Researcher: The target is the protein with UniProt accession Q9YH85, or a domain of it: ASCIVSGYGHYLTFDGFSFDFQSSCALVLCTTIHGACERSDTFPTFTVTVTAKNEDRDTSLACVVKQVEVEVFNYYIVIHRAYKYTVMINNERLYLPLKLGQGKVNIFAFGFHIVVETDFGLKVVYDWKTFLSVTIPRSFQNLTYGLCGRYNGNPDDDLVAAGGTPRFGVTDFVQSWAKRDTFCR

The starting antibody Fv, numbered sequentially along each chain, is: VH: QVQLVQSGAEVKKPGSSVKVSCKASGGTFSSYFMSWVRQAPGQGLEWIGGIIPSFGYANYNAKFQGRVTITVDKSTTTAYMELSSLRSEDTAVYFCARESGRSYSYGMDVWGQGTTVTVSS VL: DIQMTQSPSSLSASVGDRVTITCKASQSIDSYVAWYQQKPGKAPKFLIYAASSLQSGVPDRFSGSGSGTDFTLTISSLQPEDFATYFCQQSYDEPYTFGQGTKLEIK

In silico complex, binder last:
């Protein structure tokens, strides 16, 4: 299944629920790490985080995806639109293509996009501008949280806050998945 | 061996629409970046847009935005480009081409044979 | 949009000659340039990618060089089958853009 972020703060969850929200905070799109105690000896853990920014260019407003973060295995991957064709891996900037862990993670260019793929089927696609897609295999059904929802075939329960309790409003839901950032709104 | 086969020539009147198909065989269709490129008589090449079938989203050259729709049918491994509100300057040969994302080549390595679209009154 | 400017627009050369075609980008595009050959009535044929890498099946008399804004396609010993129009294309940023083409006539 795929979760999509597109320009002007449009989100489509794994289960097909769509909502709009504009924020400059770093927001957790999809994570397998939730709550106090996380056990992952039966499946890989990961977190994908998106940071958007309104780029006011005089008479036009644009909402861009400024940065994408992927935490997987022992890698902390940061993709920033200002540094096209490079990524930060554990605080070191590297040029594409990259093969990490003998193929556990592959990072490469594809058309107008950067692609992060893992050997367990996580795929993150970002166009360096306004479009971000996160794809996960069916084996992660009911194992994911975040703005992309629960991946359980039910769009009605996709709005689960970071504390694990259902929320009723889009604003509360999105804000609950924001990482700490003292300069965001 | 990857091959791209396009639909046949079209003659259209101004104001109408045309839909060109591009059927792929060989390789893994879902992993292609499928582009559409046109060439007016005696002119150079102009990129119209492209689509990644596995992700289902299209990119468009702003010159054509609002008049072009690019889609795919994964079950038939076919890409489509529809251009509406046709004008005489849209007369051109329309090519589909693919870029393989896993070859690190950064270019359109397989092209269809071209589809001639003629717009005349 | 990134503008790609080719020169010359056309040129004539004899079999065996060394031919050089240049392409200039309106901004730095690193090495994200492809070169294509097109014969009349045919689709373009992919020759060079990443500015200097030769596509499989392309004769080694073709070579590419350059980075940043200035790029060159060279045919080291021109053959009769090389008469064609040649295009550069940047693959750095959307939209893909092509040079206006260089028509190579063999004489």
């Amino acid at each position: 299944a795929s979760c999509i972020v597109s320009g002007y703060g449009h989100y489509l969850t794994f289960d097909g629920f769509s909502f709009d929200f504009q924020s400059s905070c770093a927001l957790v799109l999809c994570t397998t790490i939730h709550g106090a105690c996380e056990r992952s000896d039966t499946f890989p853990t990961f977190t994908v985080t998106v940071t958007a920014k309104n780029e006011d260019r005089d008479t036009s407003l644009a909402c861009v995806v400024k940065q994408v973060e992927v935490e997987v295995f022992n890698y902390y991957i940061v993709i920033h639109r200002a540094y096209k064709y490079t990524v930060m891996i554990n605080n070191e900037r590297l040029y594409l293509p990259l093969k990490l862990g003998q193929g556990k993670v592959n990072i490469f260019a594809f058309g107008f996009h950067i692609v992060v793929e893992t050997d367990f089927g996580l795929k993150v696609v970002y166009d360096w501008k306004t479009f971000l897609s996160v794809t996960i295999p069916r084996s992660f059904q009911n194992l994911t949280y975040g703005l992309c929802g629960r991946y359980n075939g039910n769009p009605d329960d996709d709005l689960v806050a970071a504390g694990g309790t259902p929320r009723f409003g889009v604003t509360d839901f999105v804000q609950s998945w924001a990482k700490r950032d003292t300069f965001c709104r | 061996q990857v091959q791209l086969v396009q639909s046949g020539a079209e003659v259209k009147k101004p104001g109408s629409s045309v839909k060109v198909s591009c059927k792929a065989s060989g390789g893994t269709f879902s992993s292609y970046f499928m582009s559409w490129v046109r060439q007016a008589p005696g002119q150079g090449l102009e990129w119209i847009g492209g689509i990644i079938p596995s992700f289902g989203y299209a990119n468009y050259n702003a010159k054509f935005q609002g008049r072009v729709t690019i889609t795919v049918d994964k079950s038939t491994t076919t890409a489509y480009m529809e251009l509406s509100s046709l004008r005489s300057e849209d007369t051109a040969v329309y090519f589909c081409a693919r870029e393989s994302g896993r070859s690190y080549s950064y270019g359109m390595d397989v092209w269809g044979q071209g589809t001639t679209v003629t717009v005349s009154s | 949009d990134i503008q790609m400017t080719q020169s010359p627009s056309s040129l004539s050369a004899s079999v065996g000659d060394r031919v050089t075609i240049t392409c200039k980008a309106s901004q730095s595009i690193d090495s994200y340039v492809a070169w294509y050959q097109q014969k009349p009535g045919k689709a373009p044929k992919f020759l060079i990618y990443a500015a200097s890498s030769l596509q499989s099946g392309v004769p080694d008399r073709f070579s590419g060089s350059g980075s940043g804004t200035d790029f060159t396609l060279t045919i080291s010993s021109l053959q009769p089958e090389d008469f064609a129009t040649y295009f550069c294309q940047q693959s750095y940023d959307e939209p893909y853009t092509f040079g206006q083409g260089t028509k190579l006539e063999i004489k």

Where do they meet?

Modeller: All structures and binding effects here are computed, not measured. The site centres on target F110, G111, F112 and H113, where a turn joins two strands. Heavy-chain F33, W47 and N59 and light-chain E94 and Y96 surround F112. Heavy-chain R102 forms a salt bridge with target E117, while light-chain Y32, Y92 and D93 meet the target loop carrying K84 and Y85.

Researcher: What do heavy-chain S54->E and S105->P do? Neither serine has a steady target contact.

Modeller: Predicted affinity increases greatly, making this the current lead. Heavy-chain P105, in CDR-H3, rests against target Y85, and heavy-chain E54, in CDR-H2, meets target F110, though near the like-charged E117. Added packing and a stiffer loop may explain the gain, but neither mutation is tested alone.

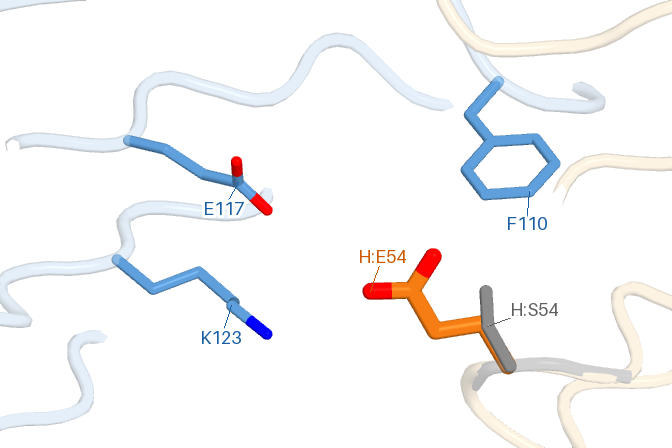
Heavy-chain S54->E near target F110, E117 and K123, with the old side chain gray, the new orange and the target blue. Only one of the repeated predictions is pictured each time, with dashes for its possible hydrogen bonds; the text goes by what most predictions agree on, which may be fewer bonds.

Researcher: Next come heavy-chain F33->D and R102->W with light-chain D93->E. The phenylalanine touches target G111 and F112. The arginine lies against target F108 and F110, bonds to A109's backbone and pairs with E117. Light-chain D93 pairs with target K84 and K129.

Modeller: This is predicted to bind far worse. Heavy-chain D33 gains hydrogen bonds to target F112 and H113, but tryptophan loses the E117 salt bridge, and light-chain E93 only grazes target K84. Lost charge pairs and an acid beside a hydrophobic turn are plausible costs.

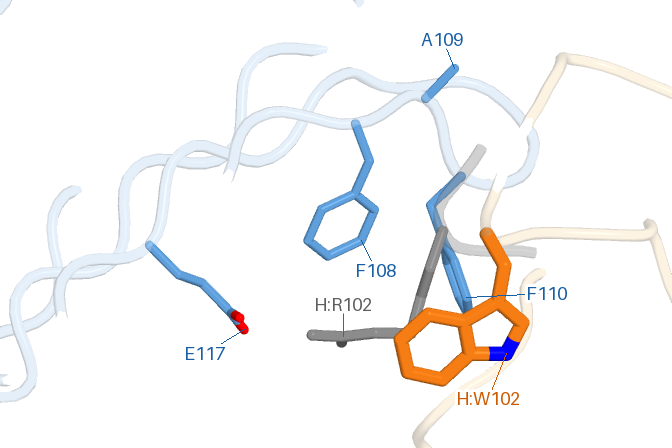
Heavy-chain R102->W with target F108, A109, F110 and E117.

Researcher: What about heavy-chain N59->I and R102->F with light-chain Y92->H? The asparagine touches target F112, the arginine is as before, and the tyrosine has packing and backbone hydrogen bonds with target K84 and Y85.

Modeller: Computed binding goes down sharply. The pose shifts, heavy-chain F102 meets target P97, K99 and F108 without the arginine's polar bonds, and light-chain H92 keeps only target Y85. Both aromatic replacements suggest the arginine matters, although neither is isolated.

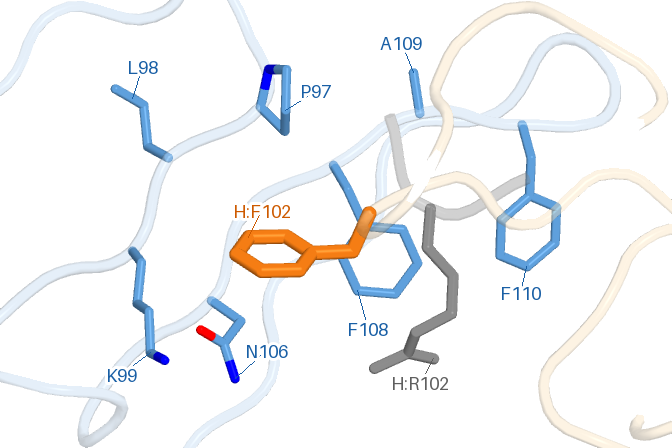
Heavy-chain R102->F with target P97, K99, F108, A109 and F110.

Researcher: And heavy-chain G27->Y and P105->S with light-chain E94->S? The glycine has no stable contact, the proline touches target Y85, and the glutamate touches target F112 and pairs with K129.

Modeller: Predicted affinity decreases. Heavy-chain S105 lets go of target Y85, light-chain S94 keeps target F112 but not the salt bridge, and the tyrosine makes no lasting contact. Losing the proline may contribute, though the effects are entangled.

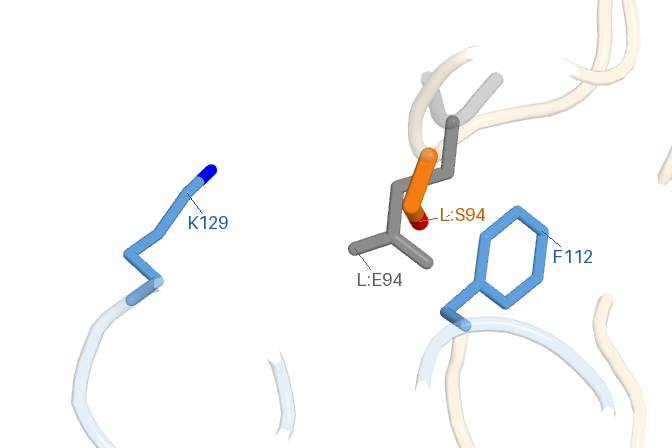
Light-chain E94->S with target F112 and K129.

Researcher: Another trial combines heavy-chain G27->Y, S100->P and S103->V with light-chain E94->N. Of those heavy-chain residues, only S103 holds the target, backbone to backbone at A109. The glutamate again meets target F112 and K129.

Modeller: Computed binding goes up slightly, and all four mutations enter the current lead. Valine keeps the backbone bond, asparagine keeps only F112, and the other two make no steady contact. Proline and valine may restrain CDR-H3. Since this design also carries heavy-chain Y27 and lacks that salt bridge, the previous loss more plausibly reflects removing heavy-chain P105.

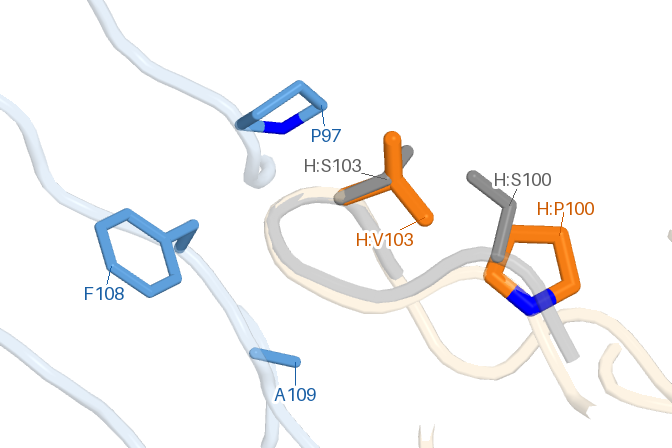
Heavy-chain S103->V and S100->P with target P97, F108 and A109.

Researcher: How about heavy-chain S31->D and V103->S with light-chain D30->Y? Beforehand, the serine grazes target F110, the valine bonds to target A109, and the aspartate has no regular target partner.

Modeller: Predicted affinity is about the same, so the current lead stays. Contacts are unchanged too, as fits peripheral positions and a bond made by the backbone.

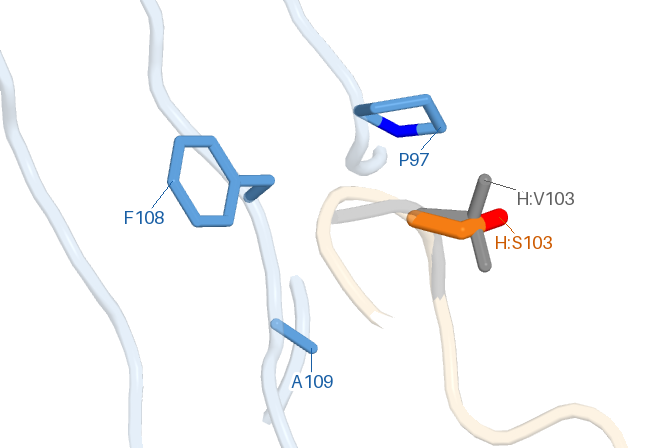
Heavy-chain V103->S with target P97, F108 and A109.

Researcher: And heavy-chain A58->T alone, at a CDR-H2 position with no steady contact?

Modeller: Computed binding hardly moves, and the mutation is not kept. Threonine also stays off the target, probably explaining this, although heavy-chain F55 loses touch with target V115.

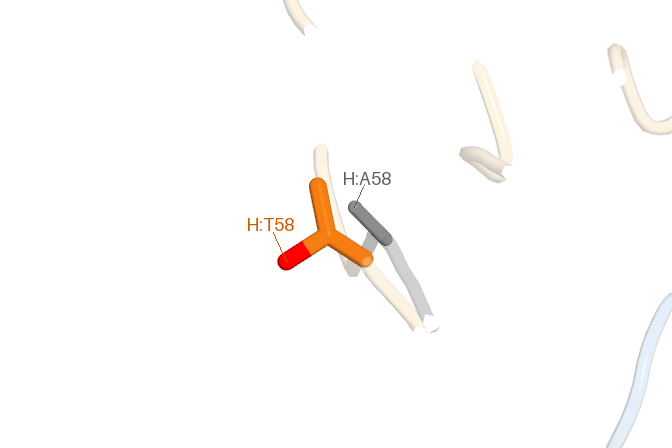
Heavy-chain A58->T, with no target residue close enough to draw.

Researcher: What happens with heavy-chain V103->S plus light-chain V33->L and A34->N? The first position bonds to target A109; neither CDR-L1 residue engages the target.

Modeller: The design is predicted to bind slightly worse. The backbone bond survives and the light-chain pair gains no partner, so the contacts do not explain the dip.

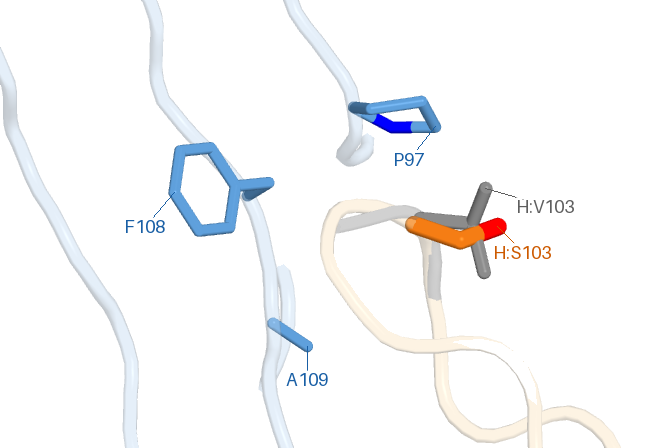
Heavy-chain V103->S beside target P97, F108 and A109.

Researcher: And light-chain V33->L by itself, at that noncontacting position?

Modeller: Predicted affinity is essentially unchanged, and the current lead stands. Leucine makes no steady contact, though heavy-chain Y104 now meets target L96 and P97. The previous dip therefore probably involves the other mutations or their combination.

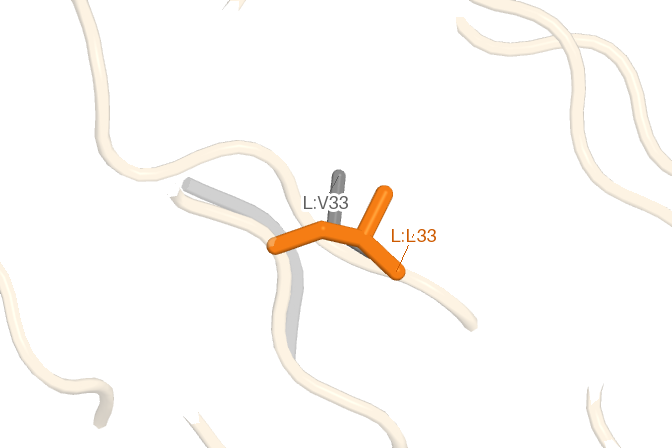
Light-chain V33->L, with no target residue near enough to show.

Researcher: What of heavy-chain Y57->I? This CDR-H2 tyrosine lies against target H113, V125 and F131 and hydrogen-bonds to S133.

Modeller: By the model, it is slightly more likely to bind, and it becomes the current lead. Isoleucine only brushes H113 and V125, so contacts do not explain the gain. Perhaps a smaller side chain fits these strands with less strain.

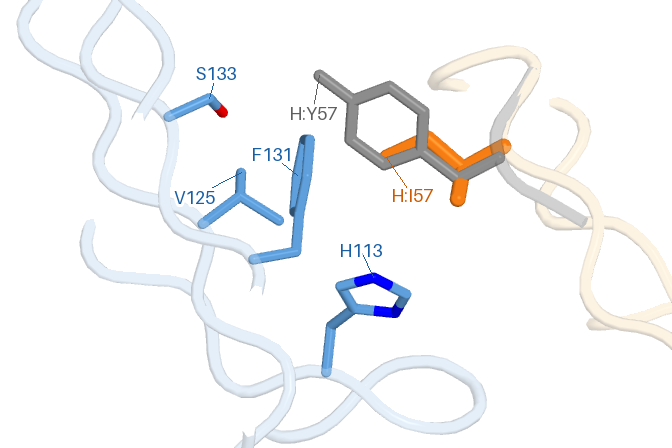
Heavy-chain Y57->I with target H113, V125, F131 and S133.

Researcher: Now take heavy-chain S31->D, I57->Y and V103->S. The serine grazes target F110, the isoleucine brushes H113 and V125, and the valine bonds to A109.

Modeller: Predicted affinity decreases slightly. Tyrosine settles back against target H113, V125 and F131, while the other positions keep their contacts. Undoing the isoleucine's small gain could account for this.

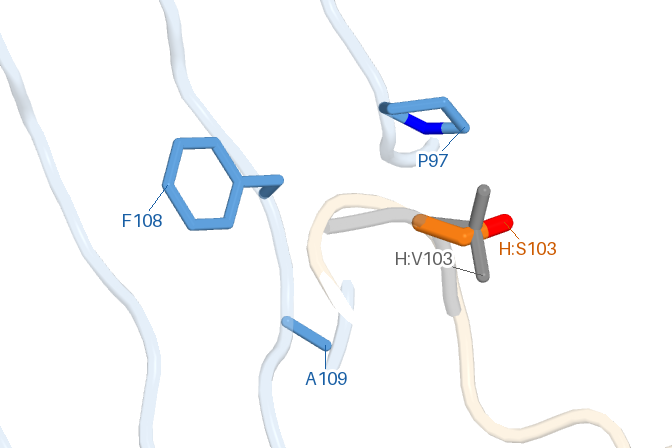
Heavy-chain V103->S near target P97, F108 and A109.

Researcher: Suppose heavy-chain I57->Y and V103->S come with heavy-chain G107->Y. The first two start with those same contacts, and the CDR-H3 glycine has no steady one.

Modeller: Computed binding goes down steeply. Heavy-chain Y57 meets target V125 and F131, but heavy-chain Y107 finds no target partner. Heavy-chain S103, R102 and P105 lose target A109, F110 and Y85, respectively. The two reversions cost little in the previous trial, so replacing glycine with a bulky ring probably distorts the loop.

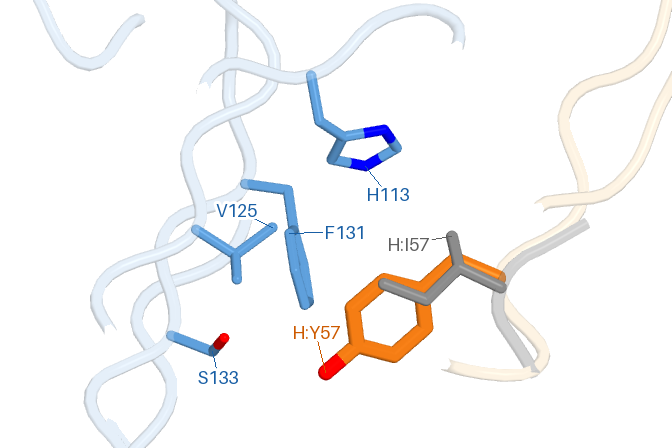
Heavy-chain I57->Y with target H113, V125, F131 and S133.

Researcher: And heavy-chain I57->Y and V103->S, from the same starting contacts, with heavy-chain F55->W? The phenylalanine sits against target V115 and K123.

Modeller: That combination is predicted to bind worse. Tryptophan keeps V115 but trades K123 for target F110, tyrosine meets target V125 and F131, and serine retains the backbone bond. Two enlarged side chains may crowd CDR-H2, though tryptophan's share is uncertain.

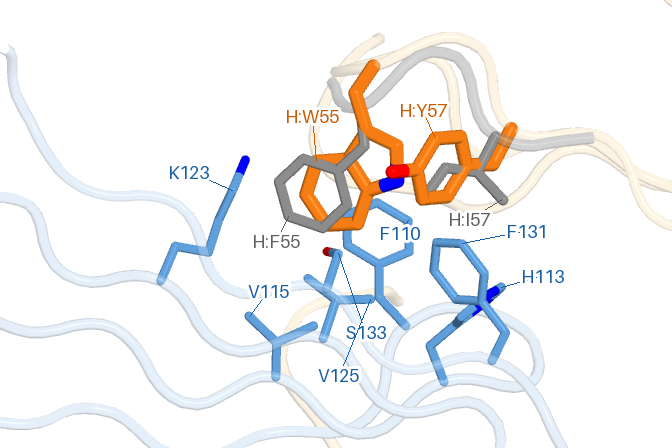
Heavy-chain F55->W and I57->Y with target F110, V115, K123, V125 and F131.

Researcher: What does heavy-chain P105->F do alone, where proline rests on target Y85?

Modeller: Predicted affinity decreases. Phenylalanine touches target Y85 and A109, but heavy-chain V103 loses its backbone bond to A109, and heavy-chain R102 lies near the like-charged target K123. With the serine trial, this suggests proline supplies a loop shape that extra hydrophobic surface cannot replace.

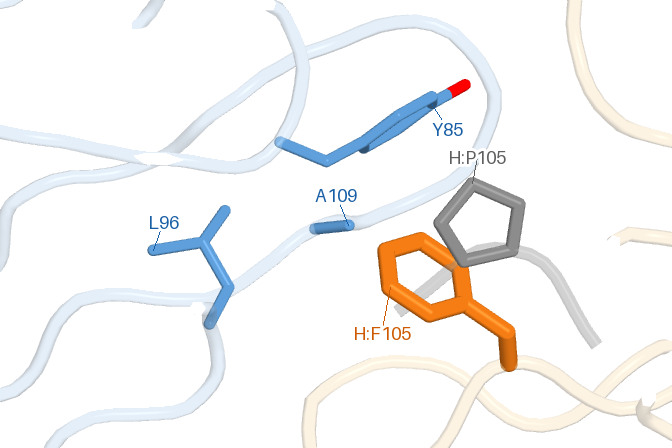
Heavy-chain P105->F with target Y85, L96 and A109.

Researcher: Which design comes out best overall?

Modeller: The one carrying heavy-chain G27->Y, S54->E, Y57->I, S100->P, S103->V and S105->P with light-chain E94->N. It is predicted to bind far better than the start, with a confidently modelled interface: VH: QVQLVQSGAEVKKPGSSVKVSCKASGYTFSSYFMSWVRQAPGQGLEWIGGIIPEFGIANYNAKFQGRVTITVDKSTTTAYMELSSLRSEDTAVYFCAREPGRVYPYGMDVWGQGTTVTVSS VL: DIQMTQSPSSLSASVGDRVTITCKASQSIDSYVAWYQQKPGKAPKFLIYAASSLQSGVPDRFSGSGSGTDFTLTISSLQPEDFATYFCQQSYDNPYTFGQGTKLEIK

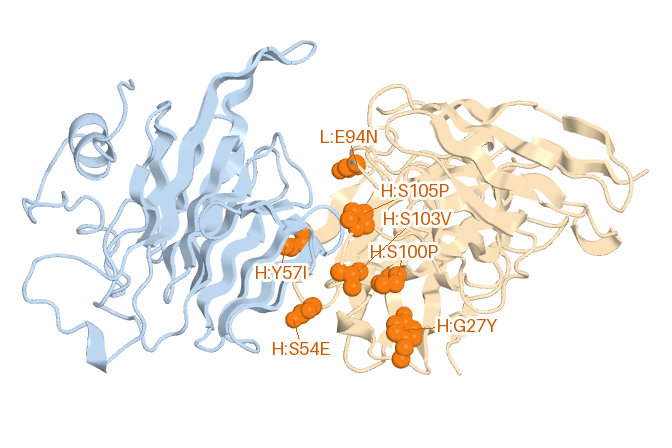
The final complex, with the target pale blue, the binder pale orange and mutated side chains as orange spheres.

Researcher: So what does this target want from a binder?

Modeller: The predictions favor a largely aromatic pocket around target F112, built from heavy-chain F33 and W47 and light-chain Y96, with heavy-chain N59 and light-chain N94 alongside. They favor heavy-chain R102 and V103 bonding to target A109's backbone, with the arginine's charge answering E117. Target Y85 suits heavy-chain P105 and light-chain Y32 and Y92, while target K84 pairs with the short acid light-chain D93. In CDR-H2, moderately sized hydrophobic residues, heavy-chain I52, F55 and I57, suit the strands; heavy-chain E54's own contribution remains unresolved.

The predictions disfavor phenylalanine at heavy-chain 105. Less certainly, because mutations came together, they disfavor serine there, aromatics at heavy-chain 102 or 107, tryptophan at heavy-chain 55 and an acid at heavy-chain 33. Preserving CDR-H3's shape appears to matter more than adding bulk.